The target is a DUF2442 domain-containing protein from Neisseriaceae.

Target sequence: MTRTHQNARLLAVRHLPDEEKLILSFENLPEHEFSCVADFVFNGFFAHNVLFGIDEYSVETLPPRIAAEFPVLSYYLHSGEEWQIFHLSPSAGLGGIVVCATL

Starting antibody Fv, numbered sequentially along each chain: VH: EVQLVQSGAEVKKPGESLKISCKGSGYTSTDYWIGWVRQMPGKGLEWMGIIYLVVSFIRYSPSFQGQVTISADKSISTAYLQWSSLKASDTAMYYCARTTTDEKYGIRFAYWGQGTLVTVSS VL: QSVLTQPPSVSGAPGQRVTISCTGSSSNSRFSSYVHWYQQLPGTAPKLLIYGNNKRPSGVPDRFSGSKSGTSASLAITGLQSEDEADYYCQSRIRGKPYEVFGGGTKLTVL

All structures and mutation effects described here are computed predictions, not measurements.

## Candidate 1

The short version for asparagine in place of heavy-chain Val55: likely much better binding. In CDR-H2, valine only grazes target Pro71 and Ser74. Asparagine is similar in size but polar, and its hydrogen bond to target Ser74 plausibly explains the gain. This candidate becomes the incumbent, the design on which further mutations are made and judged.

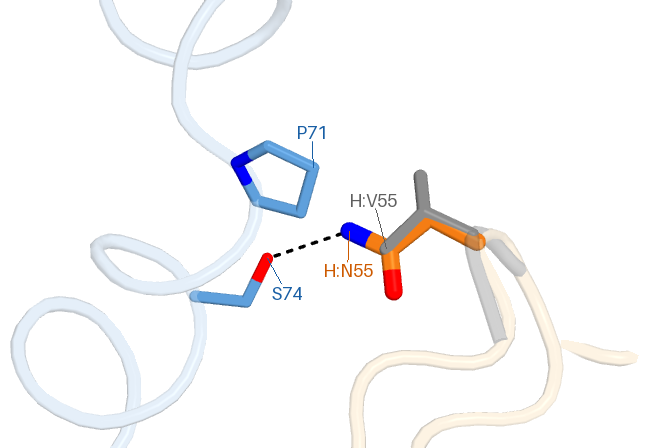
Asparagine (orange) in place of heavy-chain Val55 (gray), with target Pro71 and Ser74 (blue). Here and below, any dashes link polar atoms that lie close in one sampled model; a bond that most other predictions lack is treated as absent in the text.

## Candidate 2

For binding to the target, serine in place of light-chain Arg93 with alanine in place of light-chain Tyr99 is predicted to be neutral. In CDR-L3, serine gives up arginine's salt bridge to target Glu81 and its packing against target Tyr75 and Trp83. Position 99 loses its backbone hydrogen bond to target Tyr75. New contacts from light-chain Arg30 and Arg95 may compensate. The incumbent stays.

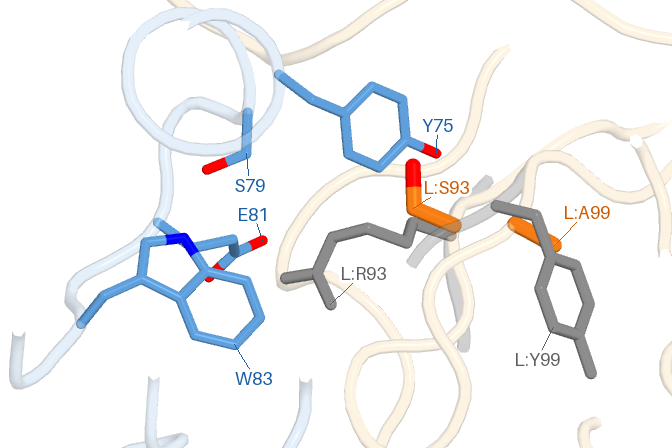
Serine and alanine in place of light-chain Arg93 and Tyr99, with target Tyr75, Glu81 and Trp83.

## Candidate 3

Glycine in place of light-chain Ser32: no predicted change in binding. Removing this CDR-L1 hydroxyl costs a hydrogen bond to target Glu81, though light-chain Arg93 now packs against that glutamate. The bond appears dispensable, and the mutation is not kept.

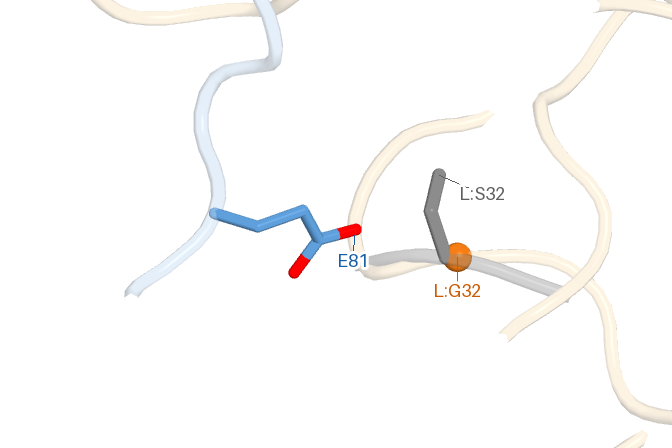
Glycine in place of light-chain Ser32, with target Glu81.

## Candidate 4

The short version for methionine in place of light-chain Arg30: likely no change. This CDR-L1 arginine only brushes target Leu103, and methionine finds no lasting contact, so there seems little to lose. Arginine stays.

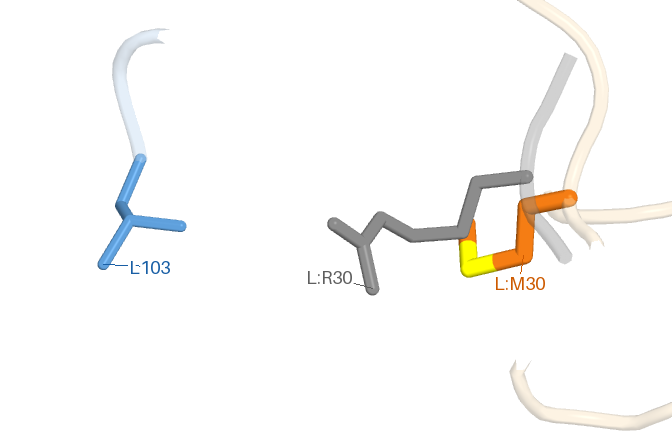
Methionine in place of light-chain Arg30, with target Leu103.

## Candidate 5

For binding, glycine in place of light-chain Ser32 with threonine in place of light-chain Arg95 is expected to be neutral. The hydrogen bond to target Glu81 goes again, as does the one from CDR-L3 position 95 to the backbone of target Thr102. Exposed hydrogen bonds often add little because water can replace them, which may apply here. Neither mutation is kept.

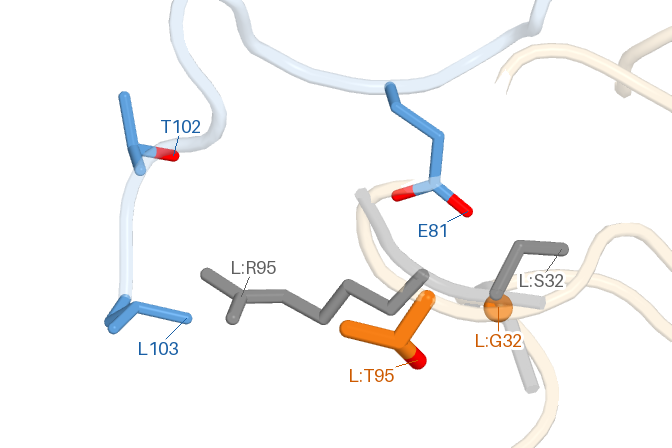
Glycine and threonine in place of light-chain Ser32 and Arg95, with target Glu81 and Thr102.

## Candidate 6

Tyrosine in place of light-chain Gly96: no change in modelled binding. Where the CDR-L3 glycine skims target Val37 and Ala38, the ring rests against target Glu20, Cys36 and Ala101. The contacts do not explain why this extra packing earns nothing. Glycine stays.

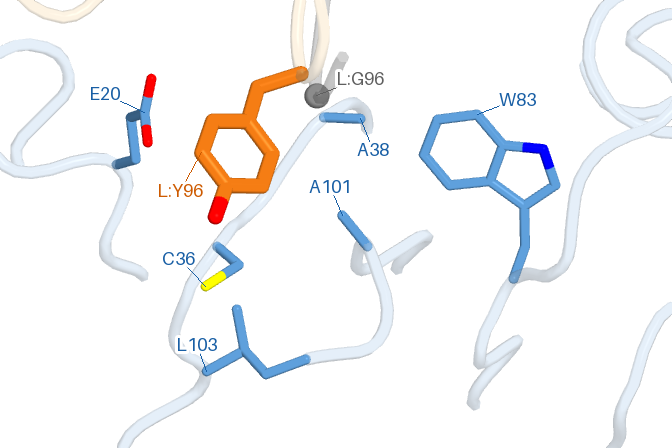
Tyrosine in place of light-chain Gly96, with target Glu20, Cys36 and Ala101.

## Candidate 7

The short version for phenylalanine in place of light-chain Arg30: likely no change. Like methionine, it fails to turn a glancing approach to target Leu103 into hydrophobic packing. Light-chain Arg95 also loses its hydrogen bond to target Thr102, again without apparent cost. The incumbent stands.

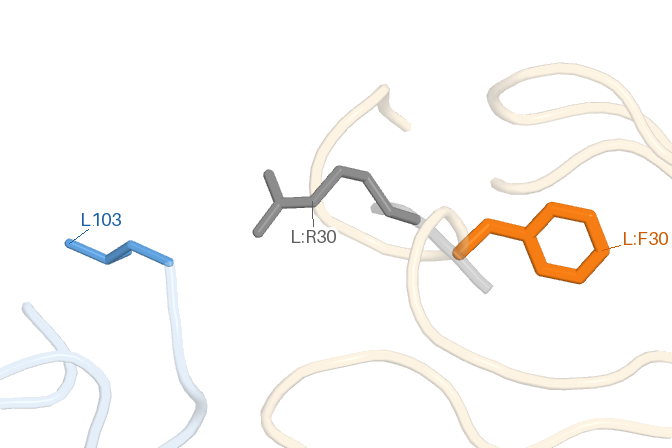
Phenylalanine in place of light-chain Arg30, with target Leu103.

## Candidate 8

For binding, histidine in place of light-chain Arg93 is predicted to be neutral. Histidine lies against target Glu81 but lacks arginine's salt bridge and its reach to target Tyr75 and Trp83. Meanwhile heavy-chain Ile107 meets target His78 and light-chain Pro98 meets target Tyr75, perhaps balancing the loss. Histidine is not kept.

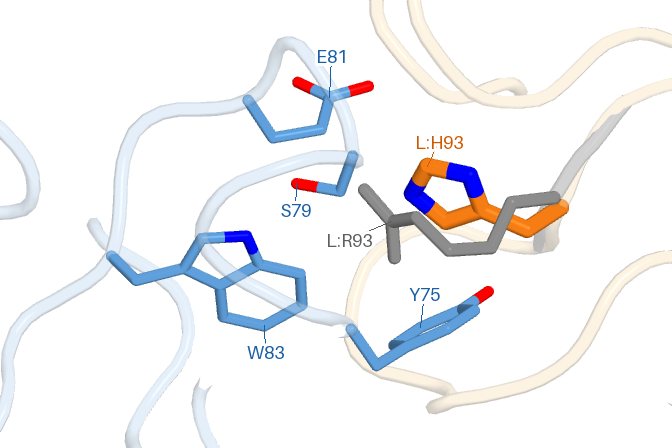
Histidine in place of light-chain Arg93, with target Tyr75, Glu81 and Trp83.

## Candidate 9

Leucine in place of both heavy-chain Glu103 and light-chain Phe31: a better predicted binder. In CDR-H3, leucine packs against target His78 as glutamate does, but has no charge to strip of water. Light-chain position 31 makes no stable target contact before or after, so any effect there is probably indirect. Neither mutation can be credited alone, and both enter the incumbent.

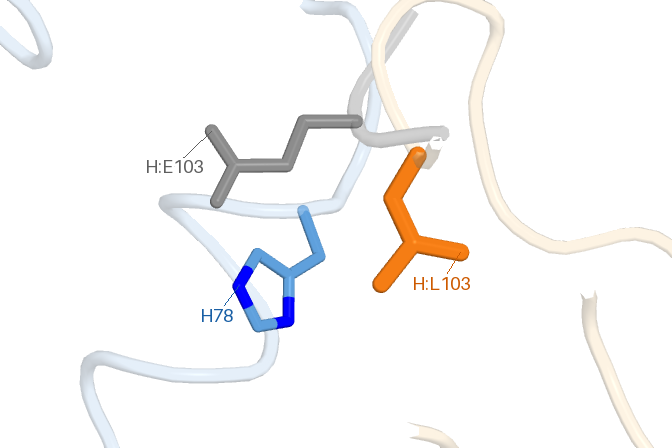
Leucine in place of heavy-chain Glu103, with target His78.

## Candidate 10

The short version for arginine in place of heavy-chain Ile50: likely much worse binding. Either residue touches target Tyr75 from CDR-H2, but the neighbours suffer. Heavy-chain Trp33 loses its hydrogen bond to target His78, heavy-chain Tyr52 its packing on that histidine, and heavy-chain Arg59 its packing on target Tyr75. A long, charged side chain probably disrupts this snug cluster. Isoleucine stays.

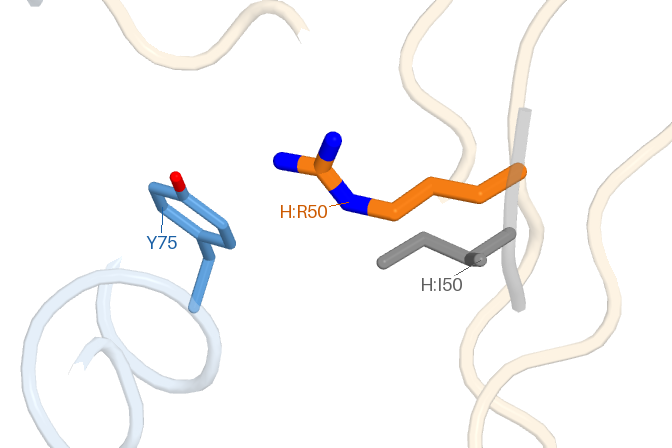
Arginine in place of heavy-chain Ile50, with target Tyr75.

## Candidate 11

For binding, threonine in place of heavy-chain Leu103 is computed to be neutral. The smaller, more polar residue still sits against target His78, suggesting that this contact does not need leucine specifically. The incumbent is unchanged.

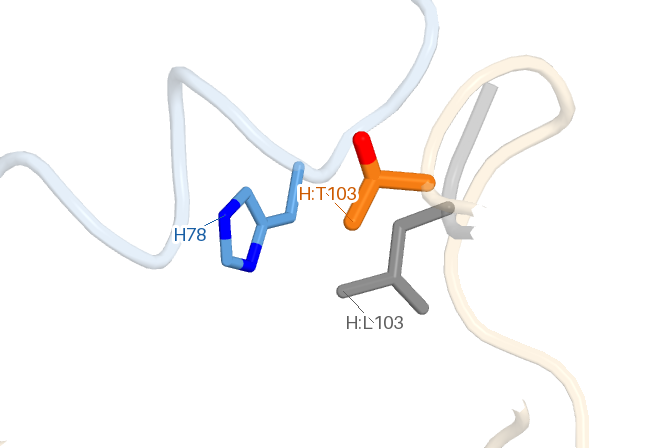
Threonine in place of heavy-chain Leu103, with target His78.

## Candidate 12

Aspartate in place of heavy-chain Phe57 with glutamine in place of light-chain Arg93: no expected change in binding. In CDR-H2, aspartate keeps the ring's contacts with target Pro71 and Val72, adds target Ser74, and hydrogen-bonds to the backbone of target Tyr75. Glutamine gives up the salt bridge to target Glu81 and retains only faint contacts. Gains and losses may cancel, and neither mutation is kept.

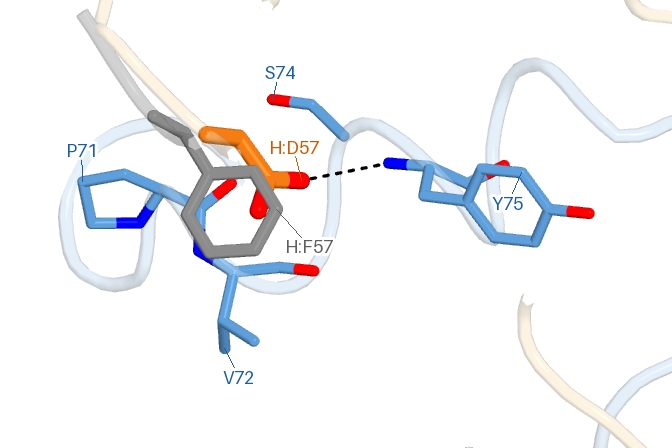
Aspartate in place of heavy-chain Phe57, with target Pro71, Val72, Ser74 and Tyr75.

## Candidate 13

The short version for tyrosine in place of both heavy-chain Phe57 and light-chain Arg95: likely no change. At position 57, one aromatic ring covers target Pro71 and Val72 much like the other. Position 95 trades the incumbent's packing on target Leu103 for a hydrogen bond to the backbone of target Thr102. The incumbent stays.

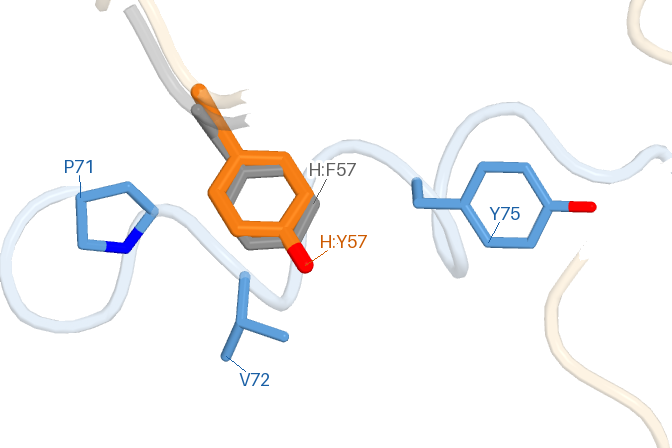
Tyrosine in place of heavy-chain Phe57, with target Pro71, Val72 and Tyr75.

## Candidate 14

For binding, tyrosine in place of light-chain Arg95 alone is predicted to be neutral. The same trade of target Leu103 for Thr102 occurs, which suggests that the previous pair hides no opposing effects. Arginine remains.

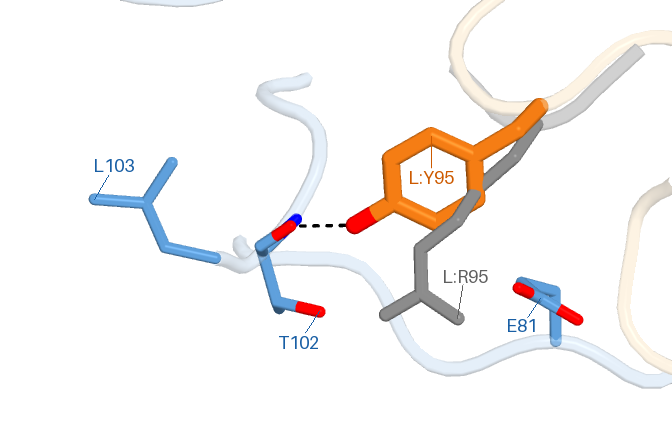
Tyrosine in place of light-chain Arg95, with target Glu81, Thr102 and Leu103.

## Candidate 15

Proline in place of light-chain Arg93: a better predicted binder. Proline still touches target Glu81 but loses the salt bridge and the packing against target Tyr75 and Trp83. Heavy-chain Ile107 gains contact with target His78, and light-chain Pro98 with target Tyr75. Both gains also appear in the neutral histidine and glutamine candidates, so contacts alone do not explain the result. Proline restricts the backbone and may hold CDR-L3 in a favorable shape. It joins the incumbent.

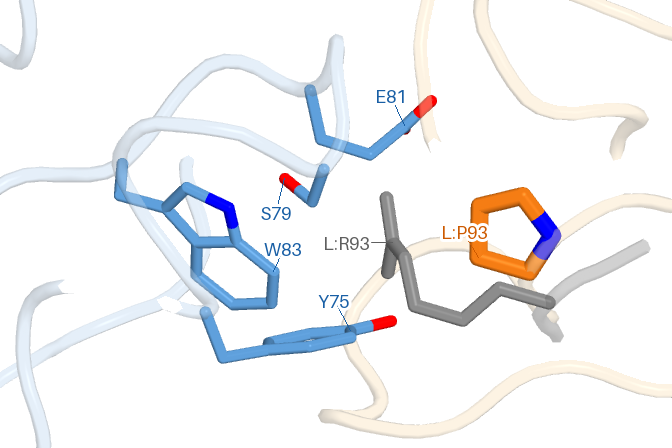
Proline in place of light-chain Arg93, with target Tyr75, Glu81 and Trp83.

## Candidate 16

The short version for leucine in place of heavy-chain Trp33: likely worse binding. This CDR-H1 tryptophan lies against target Ser74 and Tyr75 and hydrogen-bonds to target His78. Leucine, smaller and lacking the ring nitrogen, keeps none of this. Heavy-chain Tyr52 makes new contacts with target Ser74 and Tyr75, apparently too little to compensate. Tryptophan stays.

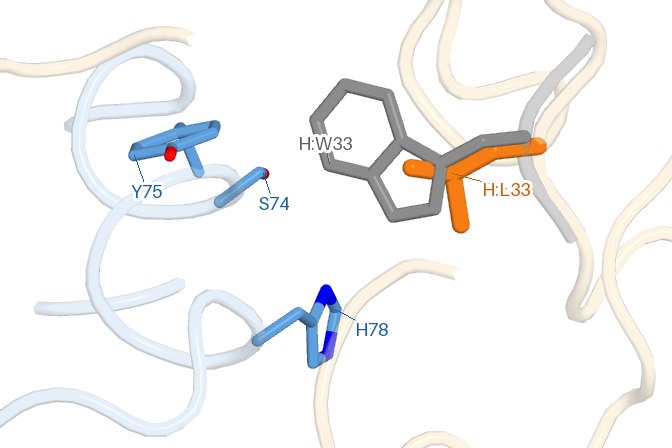
Leucine in place of heavy-chain Trp33, with target Ser74, Tyr75 and His78.

## Candidate 17

For binding, proline in place of heavy-chain Leu103 is expected to be neutral. Packing against target His78 fades to a light touch, and heavy-chain Trp33 now rests against that histidine instead of hydrogen-bonding to it. Close packing from this CDR-H3 position therefore seems optional. Leucine remains.

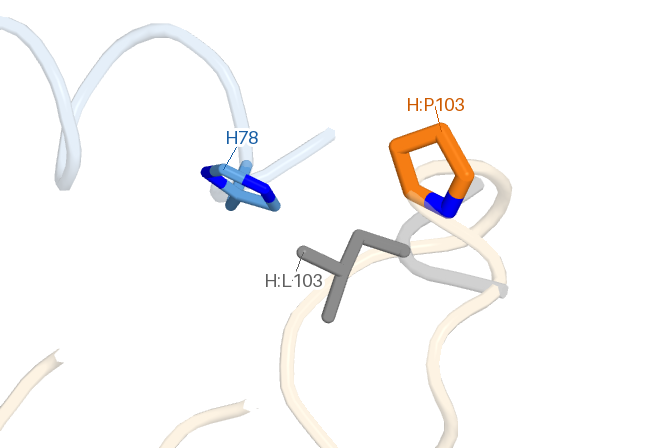
Proline in place of heavy-chain Leu103, with target His78.

## Candidate 18

Histidine in place of heavy-chain Tyr52: a much worse predicted binder. The CDR-H2 tyrosine packs against target Ser74 and His78, one helical turn apart, whereas histidine scarcely reaches either. Light-chain Ser32 also loses its packing on target Glu81. The smaller, more polar ring probably cannot cover this face of the helix. Tyrosine stays.

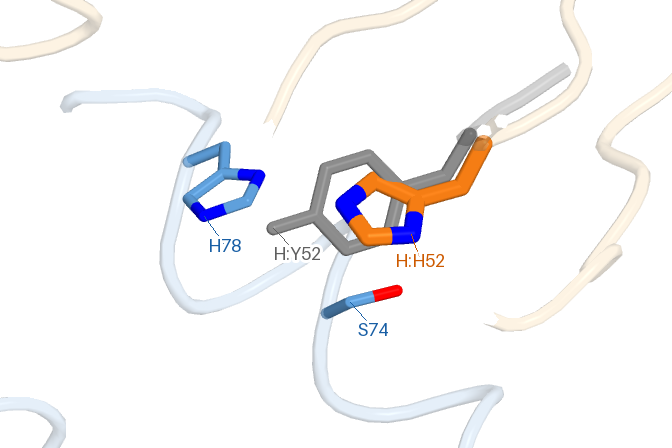
Histidine in place of heavy-chain Tyr52, with target Ser74 and His78.

## What the target wants

The best design is candidate 15, carrying heavy-chain Asn55 and Leu103 and light-chain Leu31 and Pro93. It is predicted to bind far better than the start, and its interface is modelled with confidence.

Final sequence: VH: EVQLVQSGAEVKKPGESLKISCKGSGYTSTDYWIGWVRQMPGKGLEWMGIIYLVNSFIRYSPSFQGQVTISADKSISTAYLQWSSLKASDTAMYYCARTTTDLKYGIRFAYWGQGTLVTVSS VL: QSVLTQPPSVSGAPGQRVTISCTGSSSNSRLSSYVHWYQQLPGTAPKLLIYGNNKRPSGVPDRFSGSKSGTSASLAITGLQSEDEADYYCQSPIRGKPYEVFGGGTKLTVL

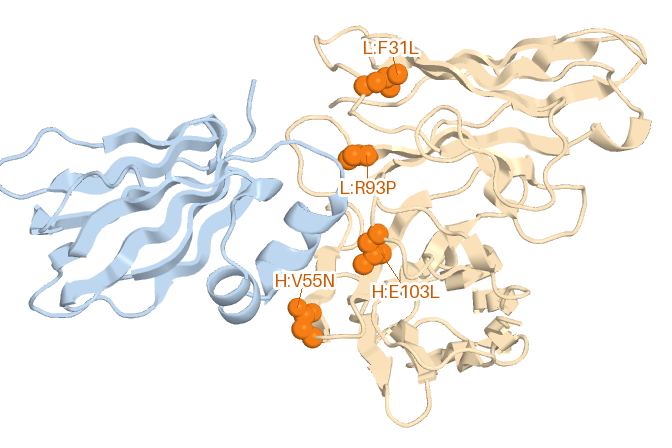
The final complex, with the target pale blue, the binder pale orange and side chains that differ from the start as orange spheres.

The predictions favor a binder built around the target's helical Ser74, Tyr75 and His78. On the heavy chain, that means large aromatics at Trp33 and Tyr52, a compact hydrophobic residue at Ile50, and a small hydrogen-bonding partner for target Ser74 at Asn55. On the light chain, they favor proline at 93. They also favor the pair of heavy-chain Leu103 and light-chain Leu31, though threonine or proline serves about as well at 103.

Salt bridges join heavy-chain Arg59 to target Asp39 and light-chain Lys97 to target Glu20, while light-chain Pro98 and Glu100 engage target Tyr75, but no candidate mutates these positions. Heavy-chain position 57 and light-chain positions 30, 32, 95 and 96 tolerate the mutations tried without benefit. The predictions argue against shrinking the rings at heavy-chain positions 33 and 52, and against putting a long, charged side chain at heavy-chain position 50.